A binder for this site on the TfoX N-terminal domain-containing protein from Nitrososphaera sp. had to cover methionines and aromatic rings while accommodating the lysines and arginines scattered among them. The binder was an antibody Fv, numbered here sequentially along each chain. All structures and binding effects came from computation rather than measurement.

Target: MEKEQELFASIVKKMSRHKGVKAGRMMSAPGITSGGKVFAFYWKKEMIFRLGKEFDAVAFGLKEWHLLNPFKERPPMAGWFCVPYSESRHWEELARRALKALRASGPSV

Starting Fv: VH: EVQLVESGGGLVQPGGSLRLSCAASGFTFNDYNAHWVRQAPGKGLEWVGALVLEALPVYNSNLKSRFTISRDTSKNTVYLQMNSLRAEDTAVYYCAREKSDVEPNELTYWGQGTLVTVSS VL: DIQMTQSPSSLSASVGDRVTITCRASESNEDGLSWYQQKPGKAPKLLIYNAKTLQSGVPSRFSGSGSGTDFTLTISSLQPEDFATYYCKQNGLFQATFGQGTKVEIK

The two are predicted to dock like this:
Amino acid sequence: MEKEQELFASIVKKMSRHKGVKAGRMMSAPGITSGGKVFAFYWKKEMIFRLGKEFDAVAFGLKEWHLLNPFKERPPMAGWFCVPYSESRHWEELARRALKALRASGPSV
Amino acid sequence: EVQLVESGGGLVQPGGSLRLSCAASGFTFNDYNAHWVRQAPGKGLEWVGALVLEALPVYNSNLKSRFTISRDTSKNTVYLQMNSLRAEDTAVYYCAREKSDVEPNELTYWGQGTLVTVSS
Amino acid sequence: DIQMTQSPSSLSASVGDRVTITCRASESNEDGLSWYQQKPGKAPKLLIYNAKTLQSGVPSRFSGSGSGTDFTLTISSLQPEDFATYYCKQNGLFQATFGQGTKVEIK
């Protein structure tokens, strides 16, 4: 297992200590869920976080990042942030922030 | 029990439009990725698209902008809007749900399908 | 898009035979590969996911193998109820592709 995947796996383990948080998948990519909803996943040596449209990556201190853009003919997906392994010291905190954002915006019930 | 029921199929002329519905019961559809899969008569399965991340539609690139997937959470229903229909769009259209949040997009629940026929 | 090449397109076999069906993906990836069975007039049924994991309720004579771009479904001892068409399905990030199918006929 490569070091990028090992770090991701350790973050999943730590995040799973939160109630209702489990390992999951975003289609083919391994991910992290809360109440069945993905808030972070791993793809091609990056982590992708559902941080919301109001998240300011520059103010947070990320030096390398981009918005998720799986469709060449469509604009990037606002609120989903791809963070390369070169910024991986931030991955765990970003996962916590994504979980908080999900819980603040999730449907009642 | 989990059930998916497709409706809205029928005969339509080339160039026309049709909206298919997939009504779910026994679970909250918004909590799972939903898929549309079609099968032309005598042919294989073709993935049409899905709703992932609650509301993000993704599509088979060969079907490009003609098809739109959406949902109505108040009706527990997912839709497939098909525009500019062509003869090659004639197929049975299936709605399917992923197995679980741990094994997403592994399609364990399927409707019985609805037939769309595009013919002059 | 990931393209899936499934072979053979059809085969005939006797009850008790070992049957092997292959899929090749156009790209190597970590994506789950799954196998589906479809009988005439019915919706497909999931048999195997993550290339090798047997879905609950599926007989142990079904097995999956392979990784990267090359995957195999094996039926170790074909039964009369295994007469069906089989499809592989590969997920990519935000897309999925079925193979064209393999029709298995019992002699």

Initially, heavy CDR-H2 lay against the target's Met26, Met27, Phe71, Met77 and Trp80, with heavy Glu54 forming salt bridges to Lys37 and Arg50. Light CDR-L3 reached Ser28, Phe41, Trp43 and Pro70. Below, binder residues are marked heavy or light, and their contact partners belong to the target.

Under heavy Leu53Trp and light Asp31Trp, the interface was predicted to become weaker. Heavy Leu53 had rested against Met26, Val38 and Trp80, and light Asp31 had hydrogen-bonded to Ser28. The mutant could not be placed reliably. Either indole may have been too bulky, and both mutations were dropped.

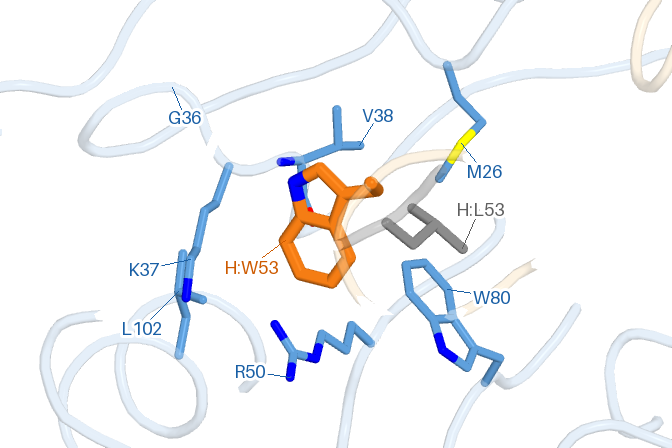
Heavy Leu53Trp near Met26, Val38 and Trp80, with the old side chain gray, the new one orange and target residues blue. These views use one predicted model apiece and draw its polar contacts as dashes; the discussion ignores those that don't recur across predictions.

Computed affinity following light Gly92Val turned out lower. This CDR-L3 glycine had only grazed Met27 and Ser28, and with valine the binding mode was uncertain. The loop may have needed the close approach or backbone angles that glycine allows.

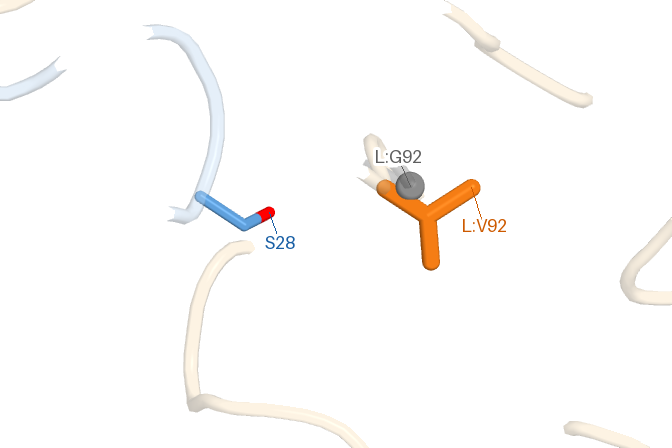
Light Gly92Val beside Ser28.

Heavy Val58Arg and light Phe94Leu were assessed together, and the modelled binder underperformed the best design so far, still the starting Fv. Heavy Val58 had touched Phe71, while light Phe94 had covered Met26, Leu68 and Pro70. No dependable complex emerged, but adding a charge and removing a ring could each have disturbed this nonpolar patch.

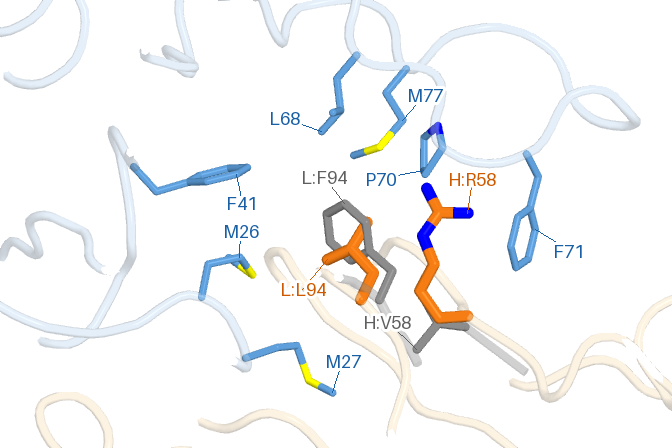
Heavy Val58Arg and light Phe94Leu near Met26, Leu68, Pro70 and Phe71.

The variant with heavy Leu56Tyr and light Gly32Thr was expected to bind much more tightly than the best design so far. In CDR-H2, leucine had reached only Met77, whereas tyrosine also lay against Pro70 and Phe71, a surface suited to a broad, flat ring. In CDR-L1, glycine had scarcely met Arg25, but threonine packed against both Arg25 and Ser28. Heavy Pro57 gained a hydrogen bond from its backbone to Arg74, and heavy Val102 reached Lys22. Both mutations were carried forward, with their separate contributions unresolved.

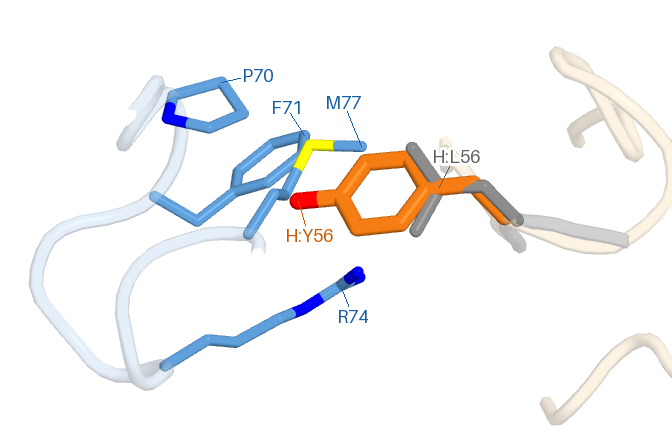
Heavy Leu56Tyr with Pro70, Phe71, Arg74 and Met77.

According to the structural model, heavy Val58Ala with light Asn91His and Gly92Arg greatly decreased binding. In the parent, heavy Val58 met Phe71, light Asn91 lay on Met27 and Ser28, and the backbone of light Gly92 now hydrogen-bonded to Ser28. The mutant's position was unresolved. Crowding near Ser28 and reduced cover of Phe71 were both plausible causes.

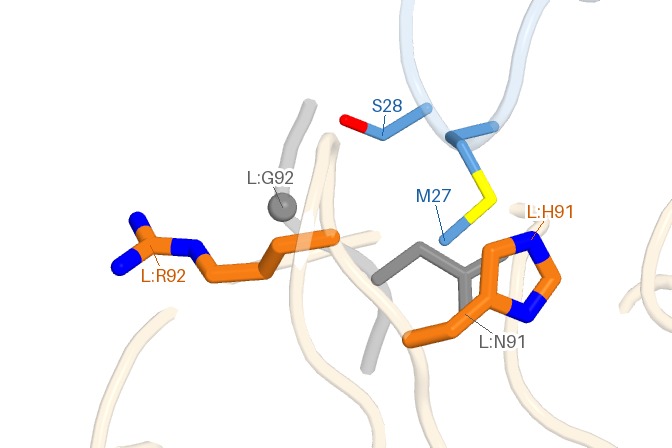
Light Asn91His and Gly92Arg beside Met27 and Ser28.

With heavy Val58Met, light Thr32Asp and light Phe94Met, the predicted interface became far weaker. The original residues had contacted Phe71, the Arg25–Ser28 stretch, and Met26 with Pro70, respectively. No trustworthy geometry was obtained for their replacements. Flexible methionines may have fitted less well than valine and phenylalanine, although the new carboxylate could also have been responsible.

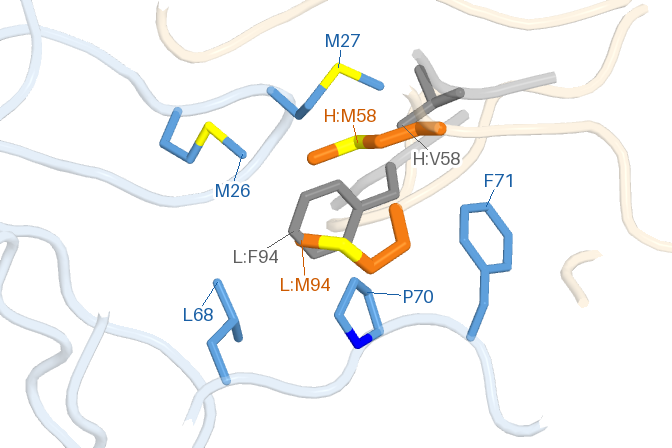
Heavy Val58Met and light Phe94Met near Met26, Pro70 and Phe71.

Predicted affinity after light Gly92Tyr was much lower. The glycine's backbone had bonded to Ser28, and the tyrosine variant had no convincing placement. Branched, charged and aromatic replacements had now all appeared in poorer designs, suggesting little room for a side chain here.

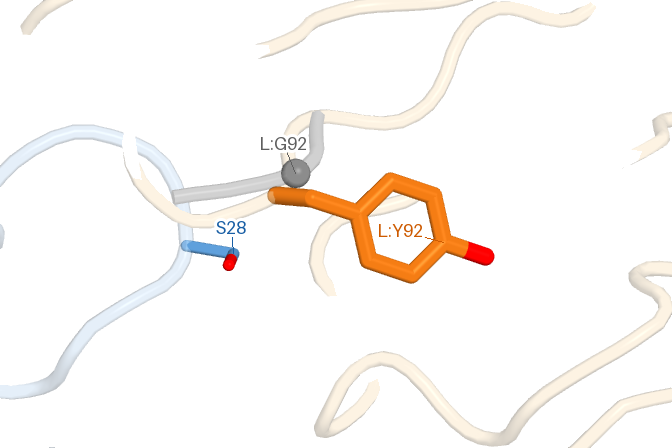
Light Gly92Tyr next to Ser28.

A design combining heavy Val52Ile, heavy Pro57Met and light Thr32Ser was predicted to perform about like the best design so far. Heavy Ile52 preserved the packing on Met26 and Met27, and heavy Met57 kept the bond to Arg74, which used the binder's backbone. Light Ser32 retained Ser28 but lost Arg25. Heavy Tyr59 gained contact with Phe71 and a hydrogen bond to Glu73, while heavy Val102 left Lys22. These shifts may have cancelled, and the mutations were not kept.

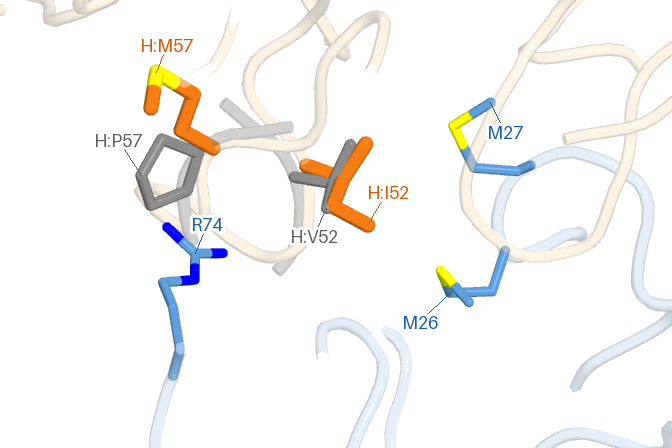
Heavy Val52Ile and Pro57Met with Met26, Met27 and Arg74.

The heavy Tyr56Ile variant was expected to bind far more weakly than the best design so far. Tyrosine had spanned Pro70, Phe71 and Met77, and isoleucine left the docking uncertain. This single mutation supported the inference that the ring mattered and that an aliphatic side chain could not cover the same surface.

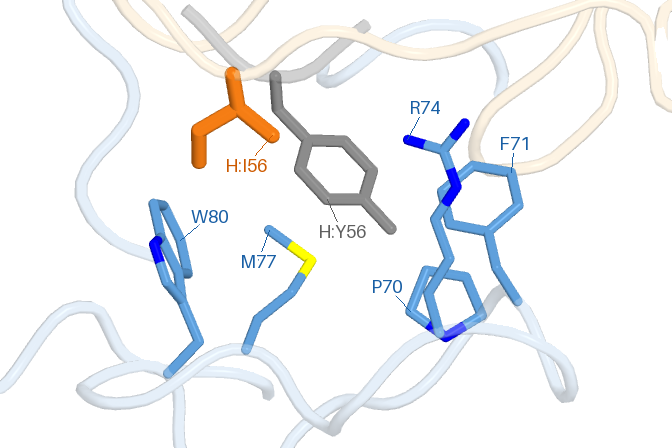
Heavy Tyr56Ile near Pro70, Phe71 and Met77.

In the model, heavy Val58Pro sharply decreased binding. Valine had packed against Phe71, and the proline variant lacked a reliable bound structure. Proline removes an amide hydrogen and restricts the backbone, so it may have distorted CDR-H2.

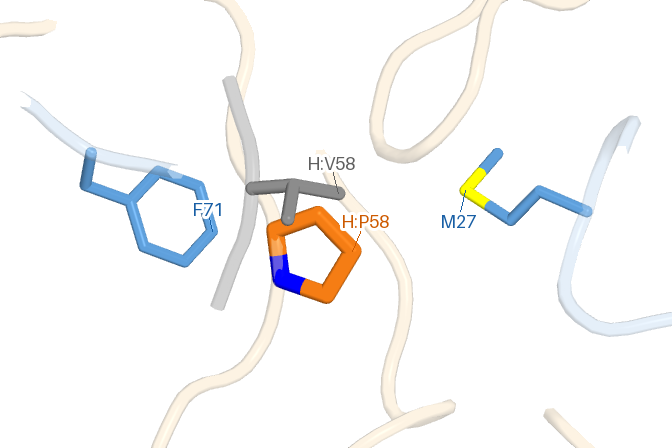
Heavy Val58Pro near Met27 and Phe71.

Under light Phe94Leu alone, the computed interface became much weaker. Leucine still touched Met26 and Pro70 and even added Phe71, so local contacts did not explain the decline. Elsewhere, heavy Glu54 stopped packing on Lys37 and heavy Pro57 lost its bond to Arg74. The phenyl ring may have helped seat the whole Fv.

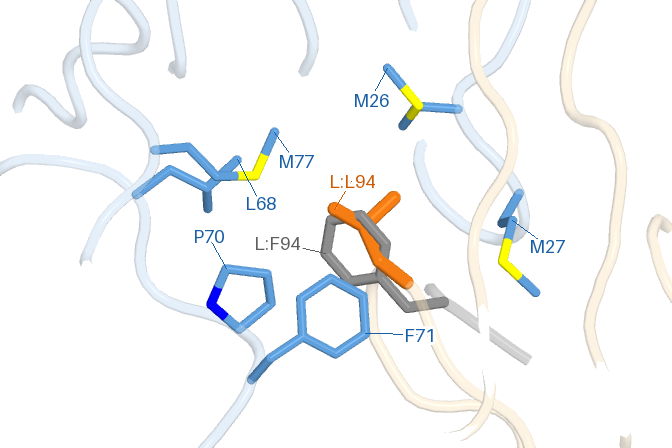
Light Phe94Leu with Met26, Pro70 and Phe71.

Modelled affinity following heavy Leu53Glu and Tyr56Ile turned out lower. Heavy Glu53 kept Met26, exchanged Trp80 for Val38 and hydrogen-bonded to the Val38 backbone. Heavy Ile56 held Met77 and reached Trp80 but gave up Pro70 and Phe71. Heavy Tyr59 gained Arg74 and light Phe94 gained Phe41, while heavy Val52, Pro57 and Val102 lost Met26, Arg74 and Lys22, respectively. The decline was milder than with heavy Tyr56Ile alone, so the glutamate may have partly compensated. Neither mutation was retained.

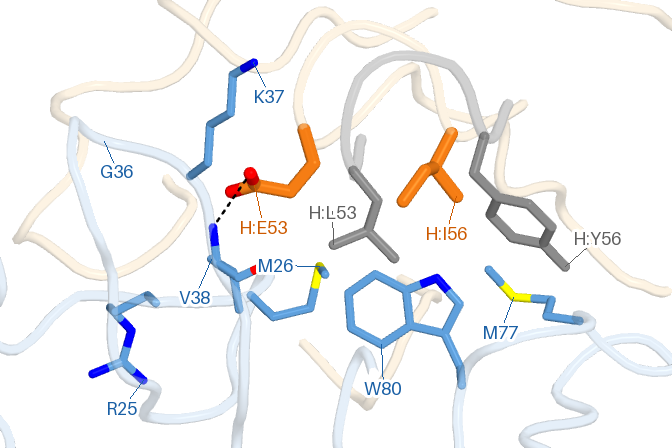
Heavy Leu53Glu and Tyr56Ile with Met26, Val38, Met77 and Trp80.

Heavy Glu103Arg, heavy Asn105Ser and light Asn91Ile were assessed next, and the binder was predicted to outperform the best design so far. In CDR-H3, heavy Glu103 had brushed Arg25 and heavy Asn105 had lain on Met27, but neither replacement made a persistent contact, and heavy Val102 lost Lys22. Light Ile91 met Met27 and Ser28, as asparagine had. Isoleucine may have suited the methionine better, but the contacts offered no clear explanation. All three mutations were carried forward.

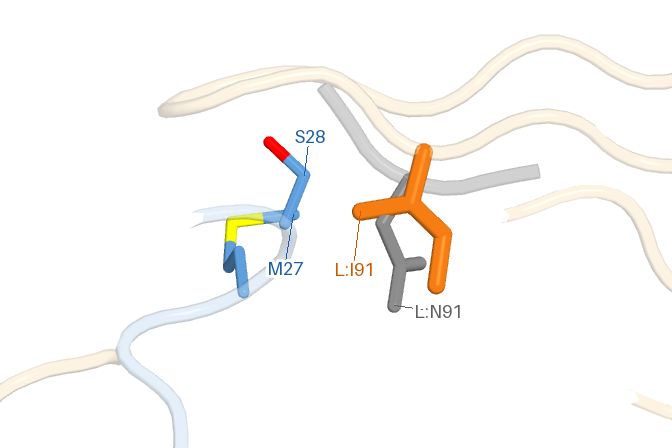
Light Asn91Ile against Met27 and Ser28.

The variant bearing light Thr32Val, Ile91Met and Leu93Gly was expected to bind much more weakly than the best design so far. Light Val32 stayed on Ser28, while light Met91 kept only Met27. Light Gly93 preserved a backbone bond to Ser28 but lost leucine's packing on Met26, Phe41 and Trp43. Light Gly92 and heavy Pro57 also lost their hydrogen bonds, although heavy Tyr59 reached Arg74 and light Phe94 reached Trp43. Uncovering the hydrophobic patch was a likely cause, though it was not tested alone.

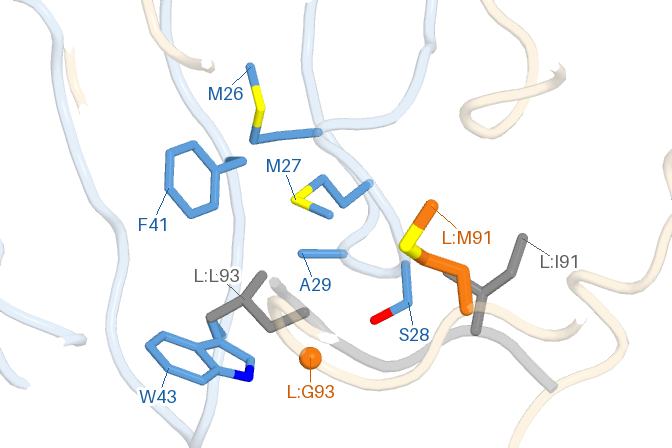
Light Ile91Met and Leu93Gly near Met26, Met27, Ser28, Phe41 and Trp43.

According to the structural model, light Ile91Thr increased binding. Threonine kept the Met27 contact, and packing on Ser28 gave way to a hydrogen bond from the binder's backbone, while light Leu93 lost its own bond to that serine. Light Glu30 newly packed on Trp43 and bonded to the Lys44 backbone, and heavy Ser105 reached Arg25. The smaller branched side chain may have let neighbouring loops settle closer. The mutation was kept.

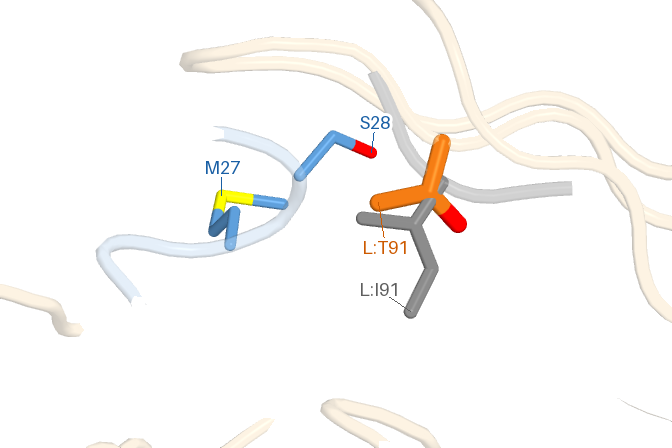
Light Ile91Thr beside Met27 and Ser28.

This last design was the best overall, carrying heavy Leu56Tyr, Glu103Arg and Asn105Ser with light Gly32Thr and Asn91Thr. It was predicted to bind far better than the starting Fv, through a confidently modelled interface.

Final Fv: VH: EVQLVESGGGLVQPGGSLRLSCAASGFTFNDYNAHWVRQAPGKGLEWVGALVLEAYPVYNSNLKSRFTISRDTSKNTVYLQMNSLRAEDTAVYYCAREKSDVRPSELTYWGQGTLVTVSS VL: DIQMTQSPSSLSASVGDRVTITCRASESNEDTLSWYQQKPGKAPKLLIYNAKTLQSGVPSRFSGSGSGTDFTLTISSLQPEDFATYYCKQTGLFQATFGQGTKVEIK

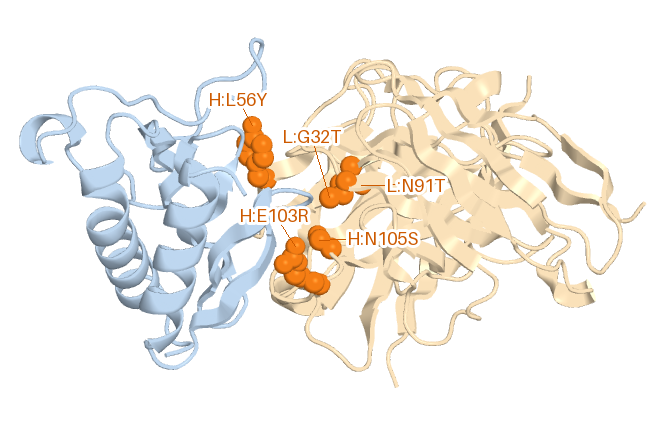
The final complex, with the target pale blue, the binder pale orange and side chains differing from the start as orange spheres.

Overall, the predictions favored aromatic rings at heavy 56, over Pro70, Phe71 and Met77, and at light 94, over Met26 and Pro70. Aliphatic residues completed the nonpolar face, with heavy Val52 and Leu53 on Met26, heavy Val58 on Phe71, and light Leu93 on Phe41 and Trp43. Near Ser28, the models preferred small residues, namely glycine at light 92 and threonine at light 91, both bonding through their backbones. Heavy Glu54 supplied a salt bridge to Arg50, whereas heavy Arg103 lay near the like-charged Arg25 and had no individually established benefit. The predictions argued most clearly against a side chain at light 92, loss of either ring, and proline at heavy 58. Tryptophans at heavy 53 and light 31, other replacements at heavy 58, and glycine at light 93 were disfavored only in combination with other mutations.